Designing an antibody against ribonucleoside-diphosphate reductase

The target, ribonucleoside-diphosphate reductase from Rhodospirillales (possibly a single domain): MERQRLPNRRLCLTETLEWCEHTWLMNVGFDVDGRVREVFIDGNKVGSLFEGLLDDACVLVSHLLQIGRTPADLVRRLGGSEAEPASPIGLVARQLARLEADAGVIVREVYALAGQRGAAE

The starting antibody Fv, numbered sequentially along each chain (H: marks heavy-chain residues, L: light-chain residues, and target residues have no prefix): VH: EVQLVESGGGVVQPGRSLRLSCAASGFTISGYFMHWVRQAPGKGPEWVAVIFGDGSNKHSADSVKGRFTISRDNSFNTLYLQMNSLGPEDTAVYYCARLVLSGLKFEGEDEEDFWGQGTLVTVSS VL: QSVLTQPPSVSGAPGQRVTISCTGSSSNIGYYNGVHWYQQLPGRAPKLLIFDNNKRPSGVPDRFSGSKSGTSASLAITGLQTEDEAYYYCQSSESLFKNYVFGGGTKVTVL

Structure prediction before any mutation:
Amino acid sequence: MERQRLPNRRLCLTETLEWCEHTWLMNVGFDVDGRVREVFIDGNKVGSLFEGLLDDACVLVSHLLQIGRTPADLVRRLGGSEAEPASPIGLVARQLARLEADAGVIVREVYALAGQRGAAE
Amino acid sequence: EVQLVESGGGVVQPGRSLRLSCAASGFTISGYFMHWVRQAPGKGPEWVAVIFGDGSNKHSADSVKGRFTISRDNSFNTLYLQMNSLGPEDTAVYYCARLVLSGLKFEGEDEEDFWGQGTLVTVSS
Amino acid sequence: QSVLTQPPSVSGAPGQRVTISCTGSSSNIGYYNGVHWYQQLPGRAPKLLIFDNNKRPSGVPDRFSGSKSGTSASLAITGLQTEDEAYYYCQSSESLFKNYVFGGGTKVTVL
Repeated sequence: MERQRLPNRRLCLTETLEWCEHTWLMNVGFDVDGRVREVFIDGNKVGSLFEGLLDDACVLVSHLLQIGRTPADLVRRLGGSEAEPASPIGLVARQLARLEADAGVIVREVYALAGQRGAAE
Repeated sequence: EVQLVESGGGVVQPGRSLRLSCAASGFTISGYFMHWVRQAPGKGPEWVAVIFGDGSNKHSADSVKGRFTISRDNSFNTLYLQMNSLGPEDTAVYYCARLVLSGLKFEGEDEEDFWGQGTLVTVSS
Repeated sequence: QSVLTQPPSVSGAPGQRVTISCTGSSSNIGYYNGVHWYQQLPGRAPKLLIFDNNKRPSGVPDRFSGSKSGTSASLAITGLQTEDEAYYYCQSSESLFKNYVFGGGTKVTVL
């Protein structure tokens, strides 16, 4: 199973993620087909065990996405429900599924437009 | 140098129509999301409409939906706003703009907006 | 009645710090992380000052900074200079590329 990497010039989206009293910046990377392949958390306090675990979980999620899993696949494996995720990574997975569904067409069009600008210039 | 130059504004009576033009230079408009944004005197800006891709993908604010139509002519690198059924609430300076997307961008790349000088539309009896 | 609420004016002496609040809702600031700030000089179009909450375009001095928390955003200007006297607008959106919403603007006066 081959890892699907993001393009060199990659399209990203930043979203605020809230869990209880925690607020994070979630960064999402898309491939040219509008699929989510990468997620990172910004704004974590260095050295926090809880936020360190969330960072590591996002690395693992990114790897799973890059080998062909979808956010929906991940949501099916995680605890809680669509309305009430059981954990911060469960919330991440559900937000990724929403973003892929909402943004995928636009992401493909942005990549296509960027390719046209590069070729014309 | 990127430039956007609006034209076609003026004074019109309520119920009339007006067509605004925006001539673009220094870039090709078909490669970007292009917007109209208006600003009534003493007020903040109000987003009006966006067009992108081959020109078939266009959207407008609820306040102007059905009355205003954004369009473009790639041969002349020109953006248009057709404004029908004008009322006093449409009085504003109208800007064409190349705006930054909200949150969606290529990683590590700088972002820059471009606005024209604006054209004044006054709807008065 | 702008969708986003800003104070109508703030003022400060040269060298001072001023802040401008921007209050929205869960459907705009609280939903997307793309709060932008614009500076508008008299007789000119707005110009992007801060994008994506806290990022500066090339050429914008680091004395301008932005932040976001919950359904509110803030612009800070440190080391206030006479050239900073302008109107400042916050902008959010209810979509990635459409339904942009703006504040009513804040006049910054340098005393």

All structures and binding outcomes here are computed, not measured.

What happens with H:Glu107Gln in CDR-H3? Prediction: computed binding stays about level, so the starting design remains the baseline. Glutamine trades the salt bridge with the target's Arg10 for a hydrogen bond, keeping the backbone bond to Arg10 and contact with Cys12. The negative charge appears dispensable.

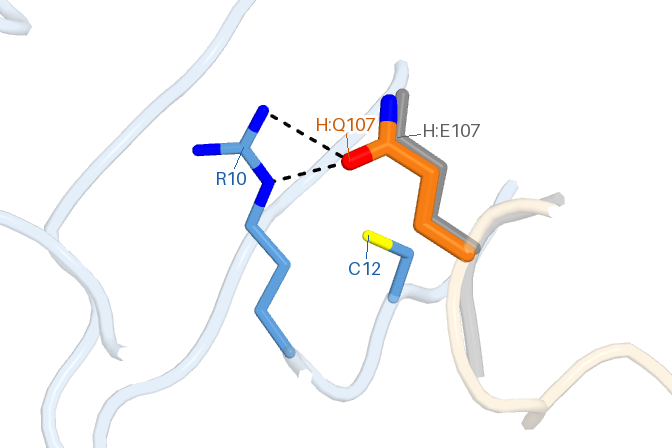
H:Glu107Gln beside Arg10 and Cys12, with the old side chain gray, the new one orange and target residues blue. These views use one predicted model apiece and draw its polar contacts as dashes; a bond that most other predictions lack is treated as absent in the text.

How does H:Lys105Arg, in the same loop, fare? Prediction: it is expected to be a stronger binder and becomes the baseline. Both residues make the same backbone hydrogen bond with Cys12, on a target strand. Elsewhere, L:Leu96 gains contact with Ile106 while H:Leu104 loses Leu13. These shifts do not clearly explain the gain.

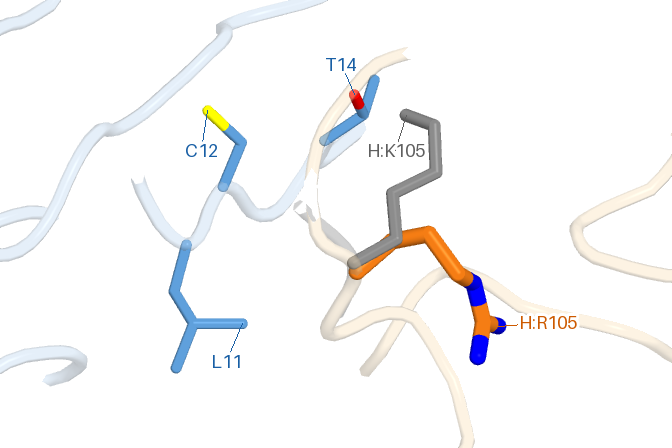
H:Lys105Arg with the target's Leu11, Cys12 and Thr14.

What does H:Glu107Gln do alongside H:Arg105? Prediction: it is harmless but no improvement, and the baseline stands. In this baseline the glutamate only grazes Arg10 and Cys12. Glutamine bonds backbone to backbone with Arg10 and rests against Cys12, without evident benefit.

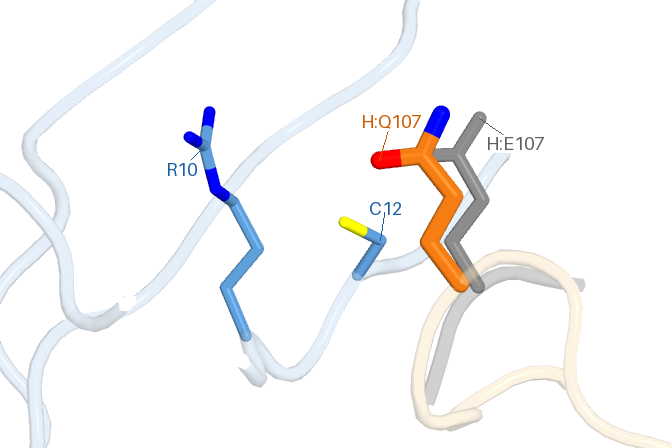
H:Glu107Gln with the target's Arg10 and Cys12.

What follows from H:Leu104Tyr in CDR-H3? Prediction: computed binding goes down sharply, and the replacement is dropped. Leucine sits among the hydrophobic Leu11, Phe30, Ile106 and Val107. With tyrosine, the antibody cannot be placed reliably. A larger, hydroxyl-bearing ring may not fit this pocket, though no dependable structure confirms that.

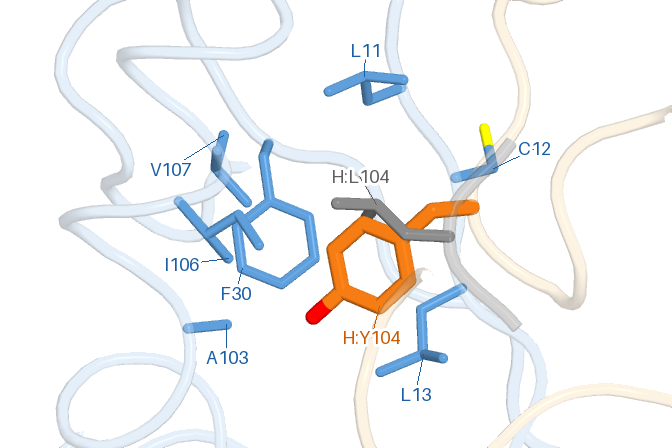
H:Leu104Tyr with the target's Leu11, Leu13, Phe30, Ile106 and Val107.

What about H:Ser30Arg in CDR-H1? Prediction: computed binding hardly moves, and the baseline is unchanged. Serine and arginine alike only brush Leu113 and Gln116, suggesting that this position lies at the margin of the interface.

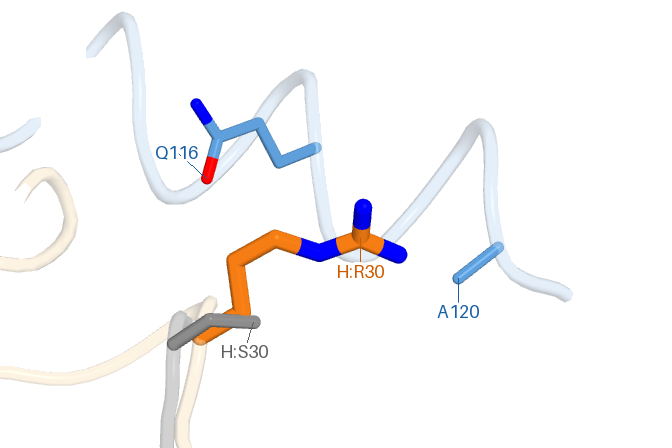
H:Ser30Arg near the target's Gln116 and Ala120.

How does H:Gly31Trp/L:Gly34Leu, in CDR-H1 and CDR-L1, turn out? Prediction: the pair is computed to be favorable and becomes the baseline. Tryptophan keeps glycine's backbone hydrogen bond to Arg117 and lies against Gln116, Arg117 and Ala120. Leucine meets Thr14 and Glu15, where glycine had no steady contact, and H:Gly103 gains a backbone bond with Thr14. Filling empty space plausibly helps, but neither replacement can be credited alone.

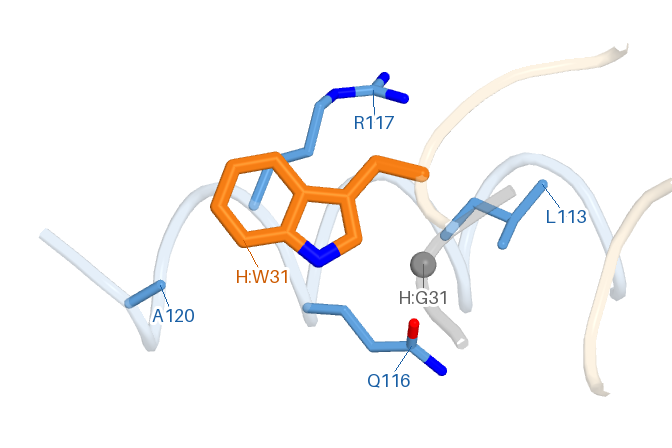
H:Gly31Trp with the target's Leu113, Gln116, Arg117 and Ala120.

What is the effect of H:Arg105Gly? Prediction: this is expected to be a much weaker binder, so arginine stays. The backbone bond with Cys12 survives, and the small contact shifts elsewhere do not account for the drop. Glycine's flexibility may make the loop costlier to hold against the target strand.

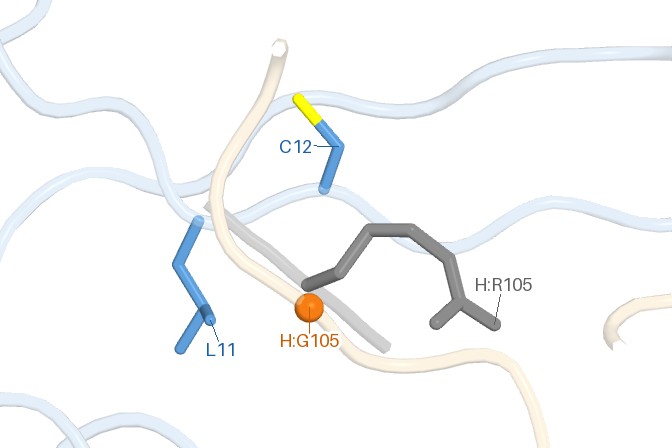
H:Arg105Gly with the target's Leu11 and Cys12.

What comes of H:Phe33Tyr/L:Leu34His, in CDR-H1 and CDR-L1? Prediction: the pair is harmful and is set aside. Tyrosine retains phenylalanine's contacts with Val110 and Leu113 but loses Ile106. Histidine exchanges leucine's packing against Thr14 and Glu15 for a hydrogen bond to the Thr14 backbone, while the bonds from H:Gly103 to Thr14 and L:Asn53 to Thr16 disappear. Added polarity may suit one or both sites poorly.

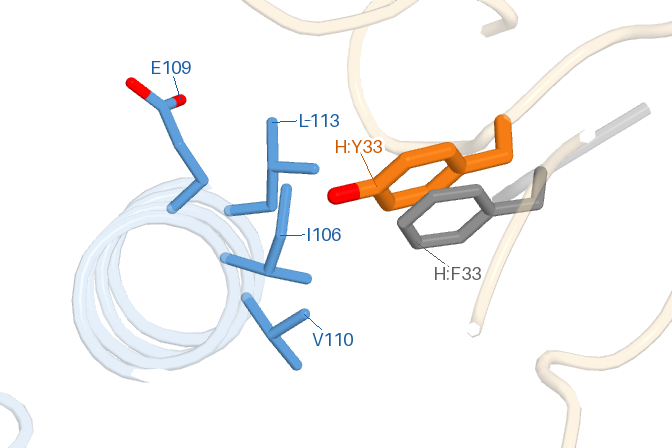
H:Phe33Tyr with the target's Ile106, Glu109, Val110 and Leu113.

What does L:Tyr31Thr do in CDR-L1? Prediction: it is roughly neutral, leaving the baseline in place. Tyrosine contacted Arg98 in the starting design but now only skims Thr16, Leu17 and Glu18. Threonine likewise skims Thr16 and Glu18, so the ring probably had little left to contribute.

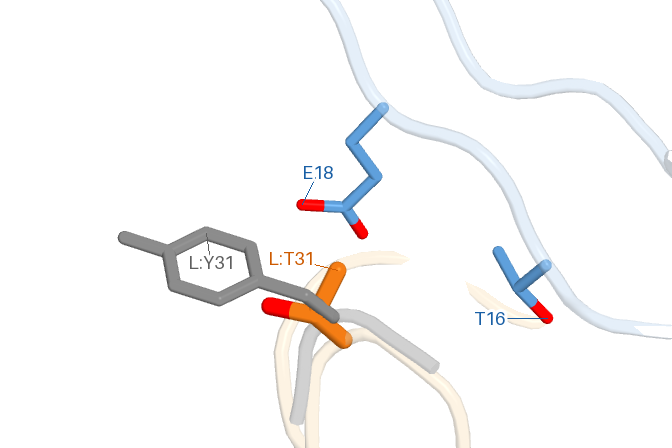
L:Tyr31Thr near the target's Thr16 and Glu18.

How does H:Arg105Tyr compare? Prediction: it is computed to be unfavorable and is not kept. Tyrosine preserves the backbone bond with Cys12, adds packing there and hydrogen-bonds to Asn27, while H:Trp31 loses its Gln116 contact and its bond to Arg117. Taken with lysine and glycine, this suggests a preference for arginine that local contacts do not explain.

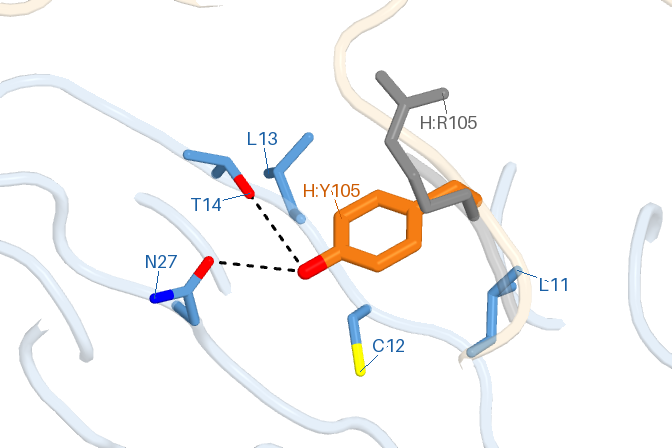
H:Arg105Tyr with the target's Leu11, Cys12, Leu13, Thr14 and Asn27.

What happens with H:Glu107Asp? Prediction: computed binding goes down, and glutamate stays. Both make the backbone bond with Arg10, and elsewhere the hydrogen bond to Arg117 passes from H:Trp31 to H:Tyr32. The contacts give no clear cause, although the shorter aspartate may be less suited to pairing with a strand.

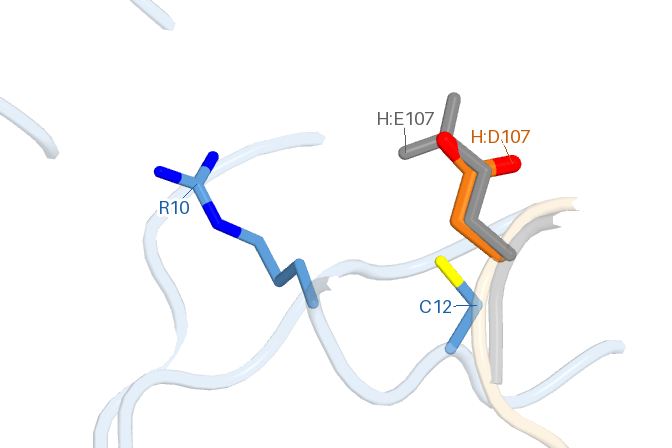
H:Glu107Asp with the target's Arg10 and Cys12.

What is the result of L:Asn54Trp in CDR-L2? Prediction: the replacement is helpful and joins the baseline. Asparagine scarcely reaches Leu25, whereas tryptophan spreads across Thr23, Trp24, Leu25, Gly43 and Asn44. H:Phe52 also gains Val110 and Leu113. The broad ring's new contacts probably outweigh some loosening of CDR-H1 around Gln116 and Arg117, and the approach of H:Asp54 to the like-charged Glu109.

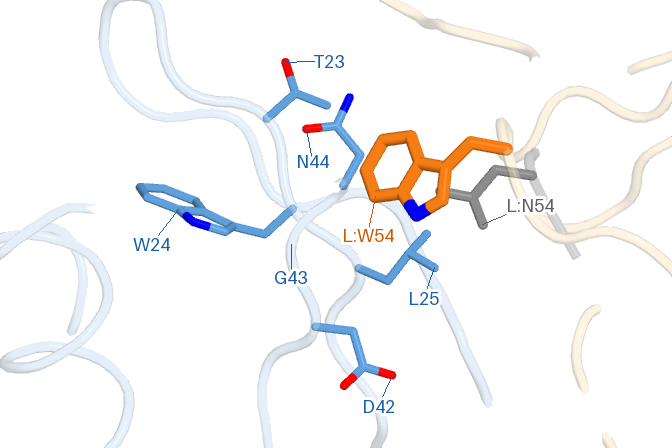
L:Asn54Trp with the target's Thr23, Trp24, Leu25, Asp42, Gly43 and Asn44.

How does L:Tyr32Gln fare in CDR-L1? Prediction: it is expected to bind about as well, and the baseline holds. Glutamine gives up the ring's packing against Glu15 and Gln95 but keeps the backbone bond with Thr16 and a hydrogen bond to Gln95. Those bonds may matter more than the ring.

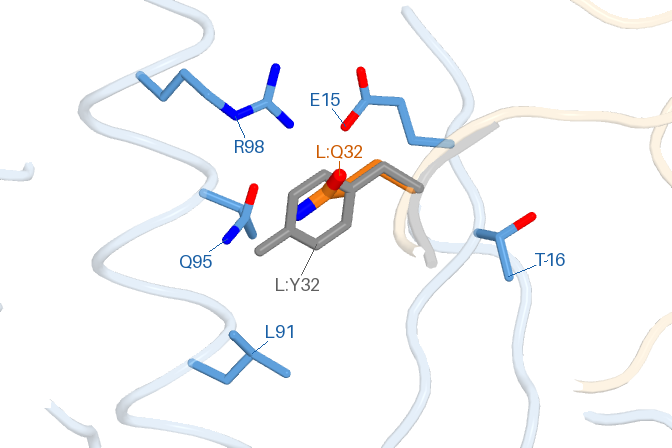
L:Tyr32Gln with the target's Glu15, Thr16, Leu91, Gln95 and Arg98.

What does H:Glu107Tyr bring? Prediction: computed binding is essentially unchanged, so it is not adopted. Tyrosine keeps the backbone bond and packing with Arg10 and also reaches Cys12 and Phe40. As with glutamine, losing the charge seems tolerable, and extra contact brings no clear reward.

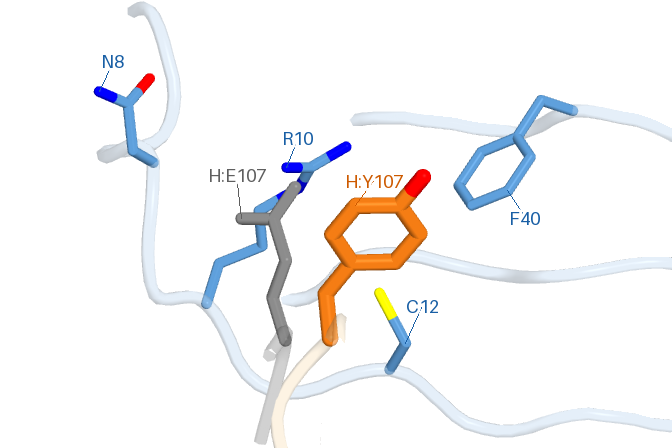
H:Glu107Tyr with the target's Asn8, Arg10, Cys12 and Phe40.

What about L:Lys55His in CDR-L2? Prediction: it is neither helpful nor harmful, and lysine stays. Both side chains lean on Leu25, and the salt bridge with Asp42 becomes a hydrogen bond. A polar partner for Asp42 appears to be enough.

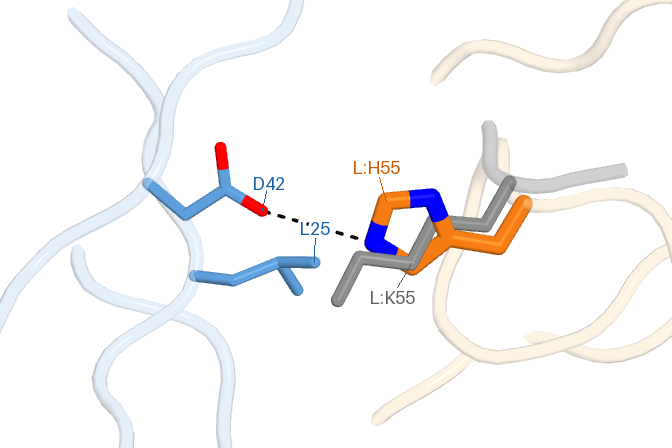
L:Lys55His with the target's Leu25 and Asp42.

What follows from H:Gly103Phe/L:Asp52Asn, in CDR-H3 and CDR-L2? Prediction: the pair is strongly unfavorable and is discarded. Phenylalanine loses glycine's backbone bond with Thr14 and makes only glancing contact with Cys12 and Leu13, while H:Phe52 loses Val110 and Leu113. Asparagine touches Leu25 just as aspartate did. The bulky ring may disrupt strand pairing, but the two replacements are not tested separately.

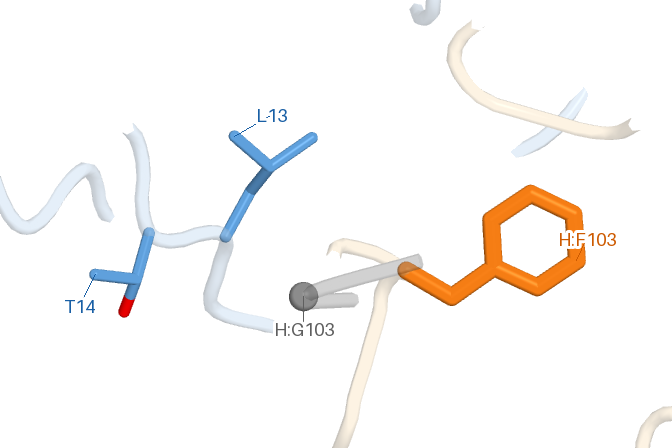
H:Gly103Phe with the target's Leu13 and Thr14.

The best design overall carries H:Gly31Trp/H:Lys105Arg/L:Gly34Leu/L:Asn54Trp. It has a confidently modeled interface and is expected to be a much stronger binder than the start.

Its sequence: VH: EVQLVESGGGVVQPGRSLRLSCAASGFTISWYFMHWVRQAPGKGPEWVAVIFGDGSNKHSADSVKGRFTISRDNSFNTLYLQMNSLGPEDTAVYYCARLVLSGLRFEGEDEEDFWGQGTLVTVSS VL: QSVLTQPPSVSGAPGQRVTISCTGSSSNIGYYNLVHWYQQLPGRAPKLLIFDNWKRPSGVPDRFSGSKSGTSASLAITGLQTEDEAYYYCQSSESLFKNYVFGGGTKVTVL

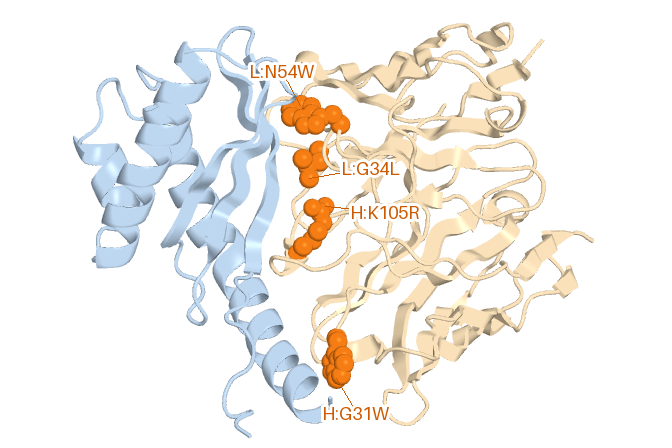
The final complex, with the target pale blue, the antibody pale orange and side chains that differ from the start as orange spheres.

The predictions favor a binder that pairs its backbone with the target's strand edge: H:Gly103 with Thr14, H:Arg105 with Cys12, H:Glu107 with Arg10, and L:Tyr32 with Thr16. Arginine is the best residue tried at H:105, while H:107 accepts glutamate, glutamine or tyrosine. Hydrophobic side chains cover the neighboring strand and helix, with H:Leu104 on Leu11 and Leu13, H:Phe106 on Val110 and Tyr111, H:Phe52 on Val110 and Leu113, and L:Leu96 and L:Phe97 around Ala103.

They also favor a broad aromatic at L:54, over Thr23 to Leu25, and the combination of tryptophan at H:31 with leucine at L:34. Polar side chains suffice facing Asp42 and Gln95. They disfavor tyrosine at H:104, glycine or tyrosine at H:105, aspartate at H:107, and the pairs H:Phe33Tyr/L:Leu34His and H:Gly103Phe/L:Asp52Asn.